The target is a macro domain-containing protein from Caudoviricetes.

Target sequence: MIKSYVKGNLVRMMLTAVEHDNDPDVESGKVFFTHGCNCHAAMGSGIAPQIASKFPQVEEQDRLFYNLMHRQNKSMFMLGESRPVSLSRNVTIFNSYTQYYPGKDFRLAALYKAFVNINTMIKGHTLIIPRIGAGVAGGDWEEISKAIDMAAPDVNIIVVDWDGTEL

Starting nanobody, numbered sequentially along the chain: DVQLQESGGGLVQAGGSLRLSCAASGSTDLILEMGWWRQAPGKEREFVARINNEGKTKLADSVKGRFTISIDSAENTLALQMNRLKPEDTAVYYCFAYAFRSYWGQGTQVTVSS

Modelled complex:
């Protein structure tokens, strides 16, 4: 369930969390992130290019999942999946498949299913999210935020609104 | 941002006990870890104890078996129970929180007399 909204830079928070987790003297708790993906392995718009640039493994896992599903002519079944990608021992990001095509193609039912899956996987943990689906994907955040609260009541969700800073 | 306020410091005789508290306020939902560091005069700040948001703890070897760290999540209050205090435990004790950056309290003095 959404607990609060904060201003910040999501990718910087991911980088900072990984840096902190890599310190052997630190006892970090687990922290989770997610972003929206299409079903065509295209990480070219929104926050996705920055994530791919700083964390190439995120783009690699998206491409591997696409290749697996496309080869079987099953790309539409990627919708609603949330695929974890380890960034460090205690830091994970989900590739959440909330649209089929790149661009303005947000699918509310896919978002709901993705967050039900996240709720099951990380019950009781912290999830840091952008306004997923509301940017270039064209979704309505009031509708999206209500769906998130219904789908993931057991996750402590914090929404990050971009503070205007660059990496 | 996170604000931290320590309390419970003071003067105690060797072998005695003291309980430090730290109240956290502000963006406390972002806190992944809290702890205690200390600094004796003329020395560098050193790690004492930490607890993460999953309840896992770590203590410095010099305080293991004597100090206990805990958190009251309902009140966002970190505690350090210090038993069998020694003169070498004399320091300013700083509350620490990590929430995608480091936050420090102003410190509370602990003095252990011989």
């Amino acid at each position: 369930m959404i607990k609060s909204y904060v201003k910040g830079n999501l990718v910087r928070m991911m980088l900072t969390a990984v840096e902190h987790d890599n310190d052997p003297d630190v006892e970090s708790g687990k922290v989770f992130f997610t972003h929206g993906c299409n079903c065509h392995a295209a990480m070219g718009s929104g926050i996705a290019p920055q994530i791919a640039s700083k964390f190439p493994q995120v783009e690699e896992q998206d491409r591997l999942f696409y290749n697996l599903m496309h080869r079987q002519n099953k790309s539409m079944f990627m919708l609603g999946e949330s695929r974890p990608v380890s960034l460090s021992r205690n830091v994970t990001i989900f590739n959440s498949y909330t649209q089929y095509y790149p661009g303005k193609d947000f699918r509310l039912a896919a978002l709901y299913k993705a967050f039900v899956n996240i709720n099951t996987m990380i019950k009781g943990h912290t999830l840091i999210i952008p306004r997923i689906g509301a940017g270039v994907a064209g979704g309505d955040w009031e509708e999206i935020s209500k769906a998130i609260d219904m789908a993931a009541p057991d996750v402590n969700i914090i929404v990050v609104d971009w503070d205007g800073t660059e990496l | 941002d996170v604000q931290l306020q320590e309390s419970g410091g003071g003067l105690v005789q060797a072998g005695g006990s003291l309980r430090l508290s730290c109240a956290a306020s502000g963006s406390t939902d972002l806190i992944l870890e809290m702890g205690w560091w200390r600094q004796a005069p003329g020395k560098e700040r050193e790690f004492v104890a930490r607890i993460n948001n999953e309840g896992k703890t770590k203590l410095a070897d010099s305080v293991k078996g004597r100090f206990t760290i805990s958190i009251d999540s309902a009140e966002n209050t970190l505690a350090l129970q210090m038993n069998r205090l020694k003169p070498e435990d004399t320091a300013v004790y700083y509350c620490f929180a990590y929430a995608f950056r480091s936050y420090w309290g102003q410190g509370t003095q602990v003095t252990v007399s011989s």

All structures and outcomes here are computed, so every change in binding is a prediction rather than a measurement.

The first candidate, N53S+E54I, is a much poorer predicted binder than the starting design, our initial baseline. Both mutations sit in CDR2. The binder's E54 lies against target G29 and H125 and hydrogen bonds to the backbone of target K30, whereas isoleucine only grazes H125. Position 53 makes faint contact either way. Losing the polar side chain at 54 is a plausible cause, though the two mutations are not tested separately.

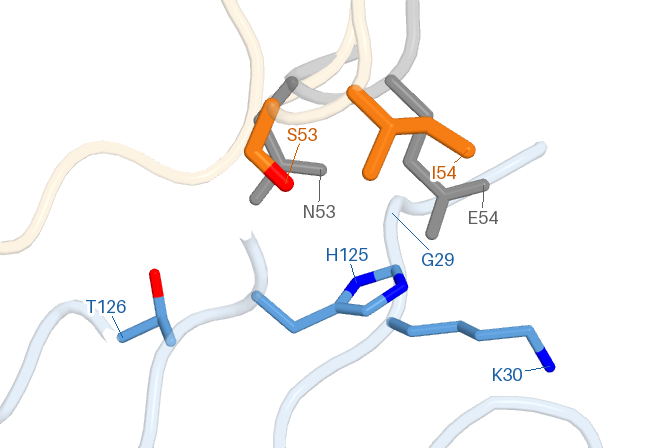
N53S+E54I beside target G29, K30, H125 and T126, with old side chains in gray, new ones in orange and target residues in blue. These views use one predicted model apiece and draw its polar contacts as dashes; the text counts only contacts that most of the models share.

N52R+K56Y also gives a much poorer predicted binder. In the baseline, the binder's N52 nestles against the target loop from E27 to G29, hydrogen bonding to the backbone of E27 and S28, while its K56 forms a salt bridge with E27. The mutant cannot be placed reliably on the target. Arginine may be too long for the snug site, and tyrosine has no positive charge to offer the glutamate.

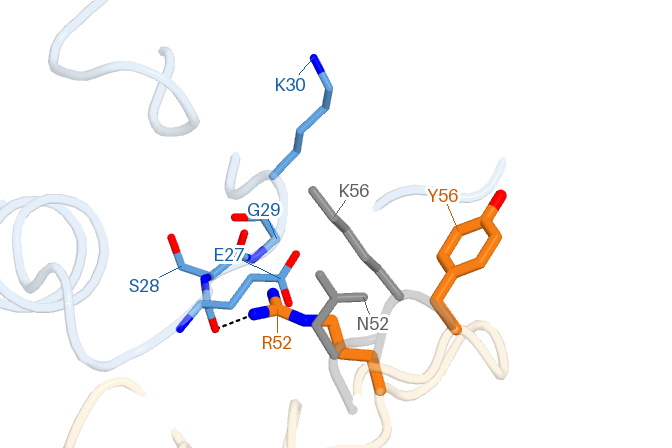
N52R+K56Y with target E27, S28, G29 and K30.

With L32Y+F100W, the nanobody is again a far poorer predicted binder. L32 in CDR1 rests on target V31, and F100 in CDR3 fills a hydrophobic patch formed by target M13, A17, F33 and I128. Both replacements are larger, and the model finds no convincing arrangement for the complex. Crowding at one or both sites is a reasonable guess.

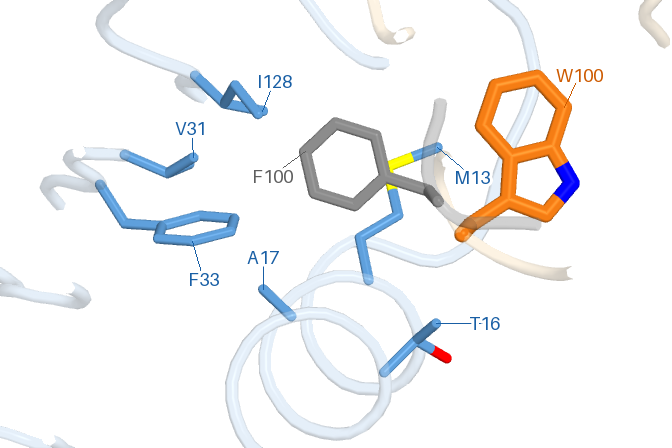
F100W with target M13, T16, A17, V31, F33 and I128.

Y98P, a single mutation in CDR3, makes a much poorer predicted binder. The tyrosine leans on target H20 and hydrogen bonds to the backbone of T16, both in a helix. Proline offers neither the aromatic ring nor the hydroxyl, and it constrains the nanobody's own backbone. Any of these could explain why the binding mode becomes uncertain.

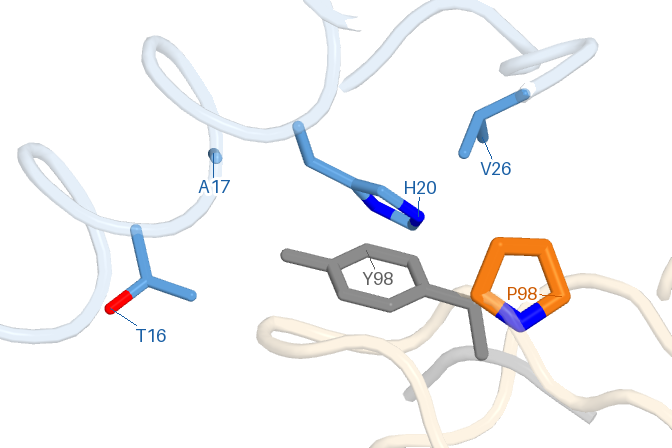
Y98P with target T16, A17, H20 and V26.

At the same position, Y98N is a poorer predicted binder, though by a smaller margin. Asparagine still touches target H20 and adds a hydrogen bond to it, but the bond to T16 is gone, and the binder's F100 loses contact with target F33. A small polar group seems an incomplete substitute for a broad ring against this helix.

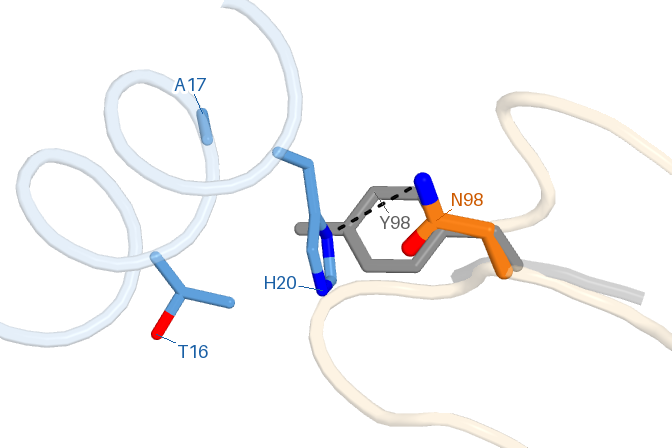
Y98N with target T16, A17 and H20.

Combining Y98F+F100N yields a much poorer predicted binder. Phenylalanine keeps the ring at 98 but drops the hydroxyl that reaches target T16, while asparagine at 100 brings a polar amide to the patch around target M13, F33 and I128. No dependable structure of the complex emerges. F100N is the more drastic change chemically, but this pair cannot tell us how Y98F would fare alone.

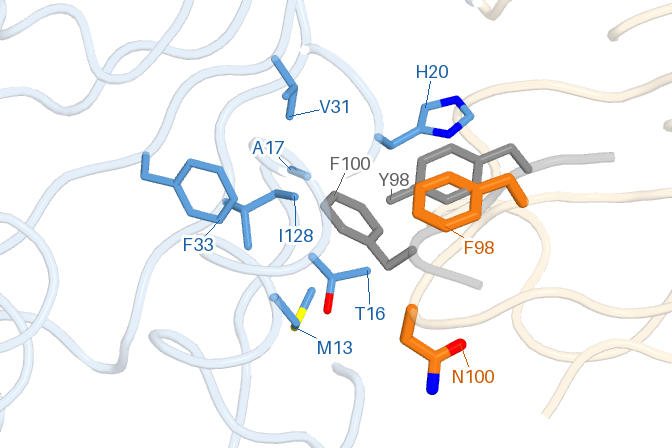
Y98F+F100N with target M13, T16, A17, H20, V31, F33 and I128.

N52Q lengthens a CDR2 side chain by one methylene, and the result is a poorer predicted binder. Glutamine keeps the hydrogen bonds to the backbone of target E27 and S28, but its neighbors suffer: the binder's R50 and E54 lose their bonds to the backbone of target D25 and K30, respectively, and K56 no longer lies along E27. New contacts with target S4 and T126 do not compensate. The extra length probably nudges CDR2 out of its fit.

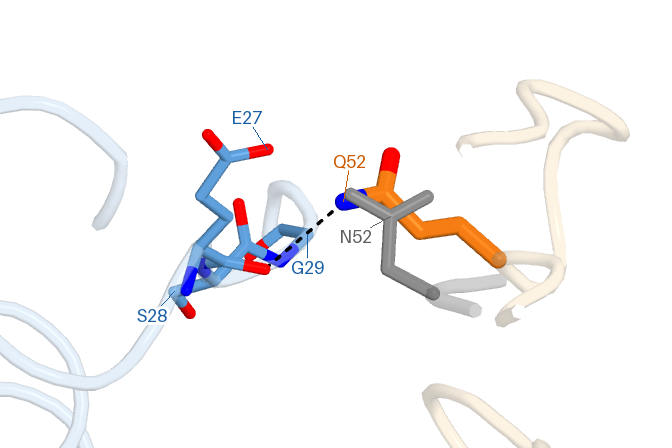
N52Q with target E27, S28 and G29.

The candidate D29N+K56D comes out as a poorer predicted binder. In CDR1, asparagine at 29 touches target I158 just as aspartate does. The visible difference is at 56, where the salt bridge to target E27 disappears and the new aspartate finds no lasting partner. Putting a negative charge near that glutamate is the likelier source of the loss.

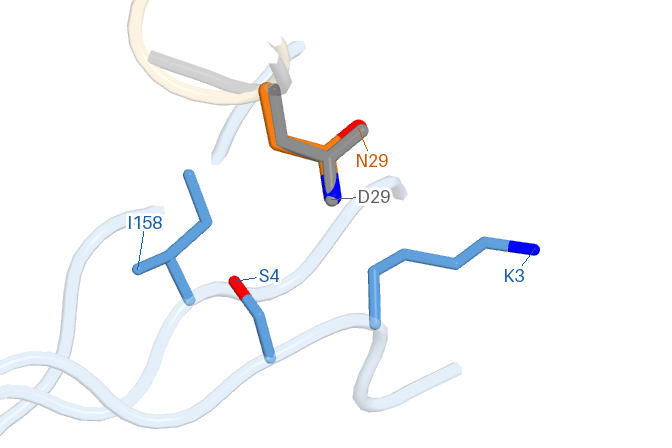
D29N with target K3, S4 and I158.

D29L+K56D is a much poorer predicted binder than the baseline. Aspartate at 56 is again unpaired, and leucine at 29 meets target V6 instead of I158. The binder's E54 gains a hydrogen bond to target H125, to no net benefit. Since this candidate and the previous one share K56D, leucine looks less suitable than asparagine at 29 in this setting. Simply making the position hydrophobic does not appear to be enough.

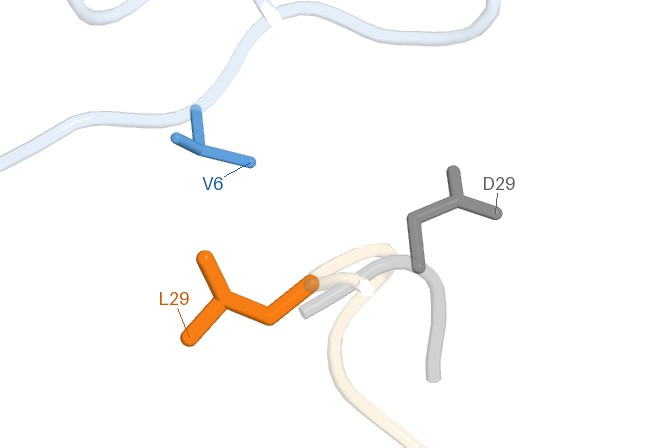
D29L near target V6, with the old binder laid onto the new pose.

Next door in CDR1, L30Y produces a poorer predicted binder. The leucine spans V6 and I158 on the target's strands. Tyrosine keeps only V6, and the binder's D29 loses I158 as well. Although binder E54 picks up target H125 and binder F100 picks up target V31, the pattern suggests that a compact aliphatic side chain fits these strands better than a long, polar-tipped ring.

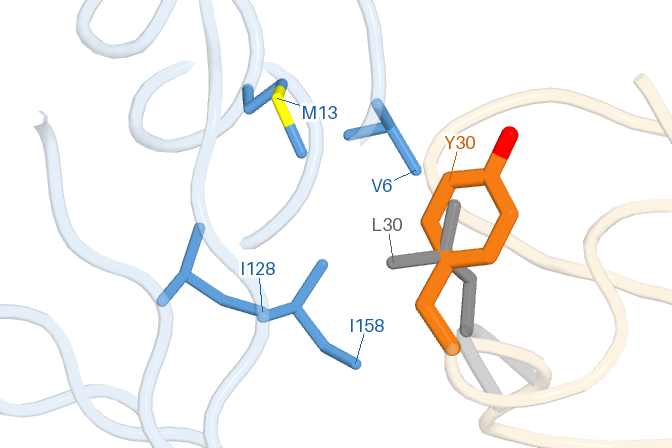
L30Y with target V6, M13, I128 and I158.

T28V+D29F is a better predicted binder and becomes the new baseline. Binder position 28 has no persistent target contact as either threonine or valine. Phenylalanine at 29, however, keeps target I158, extends to K3 and N156, and hydrogen bonds through its backbone to T126. The binder's L30 now reaches target I128, and its N53 settles against target G29 and bonds to the backbone of K30.

The gain comes even though binder E54 and Y98 give up their hydrogen bonds to the target backbone, so those bonds appear dispensable. The contacts point to the broad ring at 29 as the main contributor, but an indirect effect of T28V cannot be excluded. Both mutations carry forward.

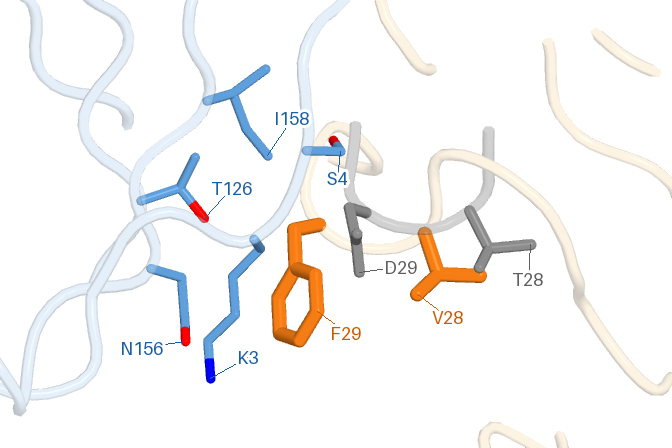
T28V+D29F with target K3, S4, T126, N156 and I158.

Against this new baseline, N52Y+E54Q is a much poorer predicted binder. The binder's N52 still bonds to the backbone of target E27 and S28, and its E54 now lies against target K30 and hydrogen bonds to H125. With both mutated, the nanobody's placement becomes unreliable. Tyrosine is probably too bulky where even glutamine disturbs the fit, and E54Q removes a negative charge beside a lysine.

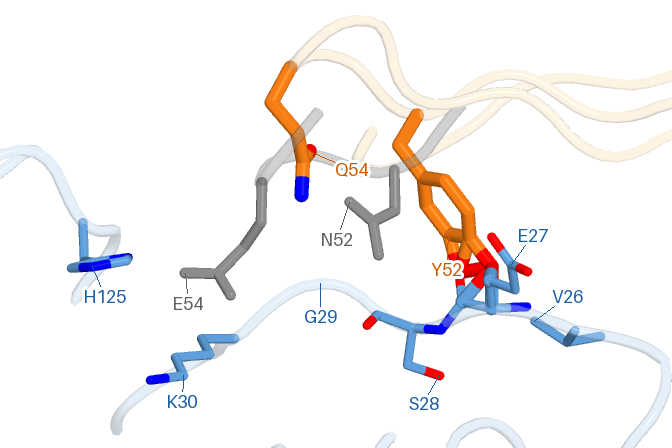
N52Y+E54Q with target V26, E27, S28, G29, K30 and H125.

A much poorer predicted binder also results from N53Q+Y98S. Glutamine lengthens the side chain that now fits against target G29 and the K30 backbone, and serine removes the ring that covers target H20. The model gives no trustworthy complex, so the blame cannot be divided, although the outcome agrees with the earlier losses on replacing Y98.

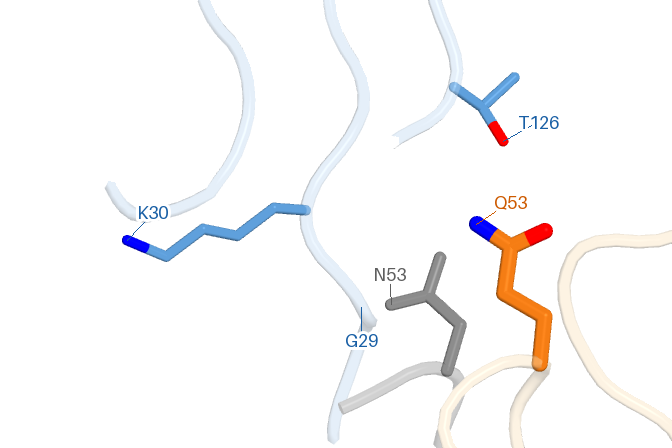
N53Q with target G29, K30 and T126.

F29D+N53Q, which restores the original aspartate at 29, is a far poorer predicted binder. The aspartate hydrogen bonds to target S4 in place of phenylalanine's contacts with K3, N156, I158 and T126. Glutamine at 53 leaves target G29 and K30 for a bond to T126. The binder's L30 slips from target I128 to V6, and its N52 loses the bond to target S28. The old backbone bonds of binder E54 and Y98 return, suggesting a slide toward the starting arrangement.

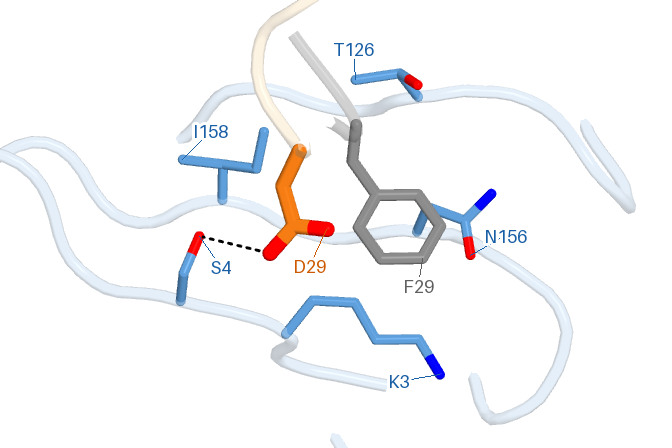
F29D with target K3, S4, T126, N156 and I158.

S27N, in CDR1, gives a better predicted binder and is carried forward into the baseline. The serine only brushes target V6, and the asparagine brushes both S4 and V6. Such light contacts do not explain the improvement. An effect on the shape of CDR1 is possible but not shown.

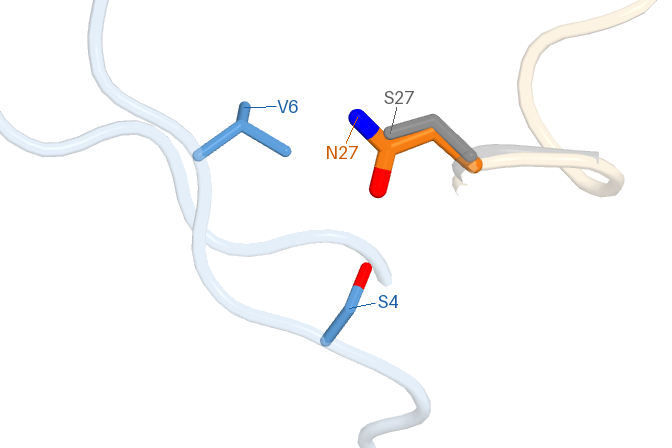
S27N with target S4 and V6.

On that background, F29L+N52I makes a much poorer predicted binder. Leucine at 29 touches target K3 and I158 but lacks the N156 contact and the backbone bond to T126 seen with phenylalanine. Isoleucine at 52 still sits against target S28 and G29, yet has no amide to bond with the loop's backbone. The binder's E54 also loses its hydrogen bond to target H125. Both sites stay in contact while giving up specific interactions, and either could account for the drop.

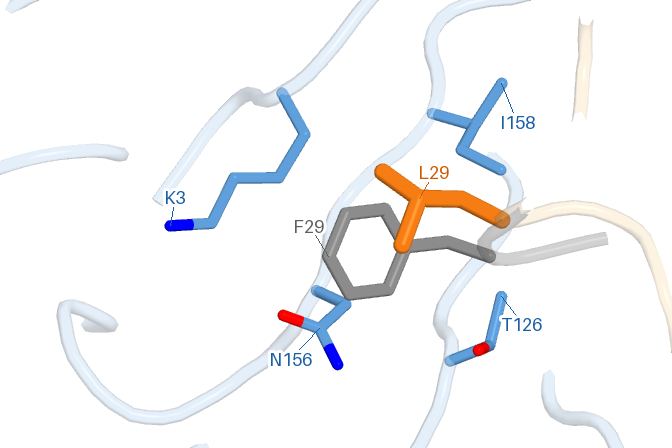
F29L with target K3, T126, N156 and I158.

F29S on its own is a much poorer predicted binder. Serine hydrogen bonds to target S4 and touches I158, but the contacts with K3, N156 and T126 vanish. The binder's L30 moves from target I128 back to V6, and its N53 lets go of target G29 and K30. This single mutation is the clearest evidence that F29 matters, apparently both through its own contacts and by helping to seat CDR1 and CDR2.

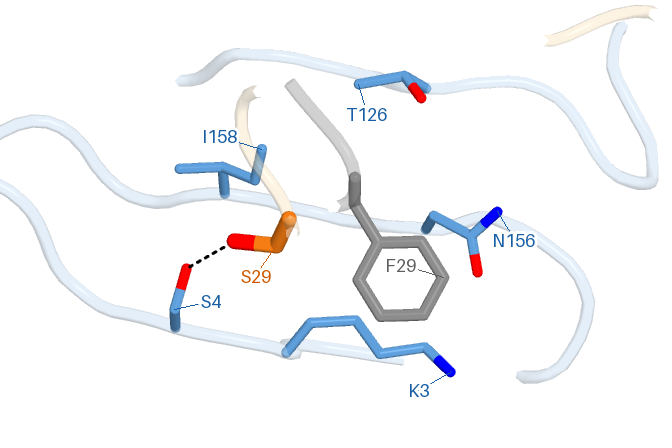
F29S with target K3, S4, T126, N156 and I158.

The best design overall carries S27N+T28V+D29F, all in CDR1. It is a much better predicted binder than the starting nanobody, and its interface is modelled with confidence.

Final sequence: DVQLQESGGGLVQAGGSLRLSCAASGNVFLILEMGWWRQAPGKEREFVARINNEGKTKLADSVKGRFTISIDSAENTLALQMNRLKPEDTAVYYCFAYAFRSYWGQGTQVTVSS

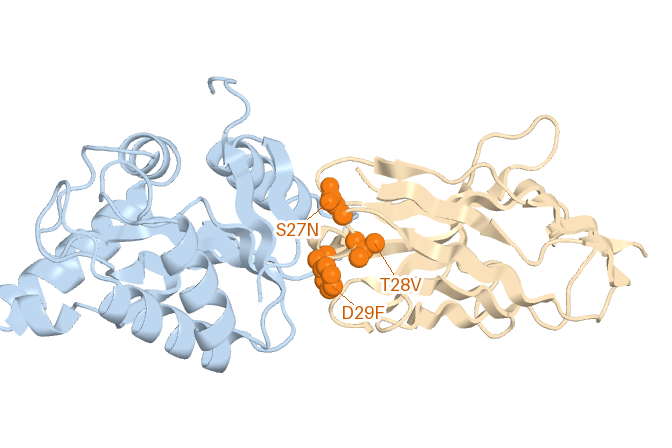
The whole final complex, with the target in pale blue, the binder in pale orange and side chains that differ from the start as orange spheres.

For this target, the predictions favor hydrophobic side chains against the strands and helix, with closely fitted polar ones along the loop. In CDR1, that means phenylalanine at 29 against target K3 and N156, leucine at 30 on I128 and I158, and leucine at 32 on V31. Asparagine at 27 helps for unclear reasons, and valine at 28 has no demonstrated role of its own. Binder E33 hydrogen bonds to target H20 but is never varied. In CDR3, the preference is for tyrosine at 98 against target H20 and phenylalanine at 100 in the patch around M13, A17, F33 and I128.

In CDR2, the predictions favor short amides at 52 and 53 to hydrogen bond with the backbone of the target's E27 to K30 loop, glutamate at 54 beside K30 and H125, and lysine at 56 to pair with E27. Single mutations argue against serine at binder position 29, tyrosine at 30, a longer amide at 52, and proline or asparagine at 98. Paired mutations add more tentative warnings against extra bulk at 32 or 100, a polar residue at 100, and removing the charges at 54 or 56.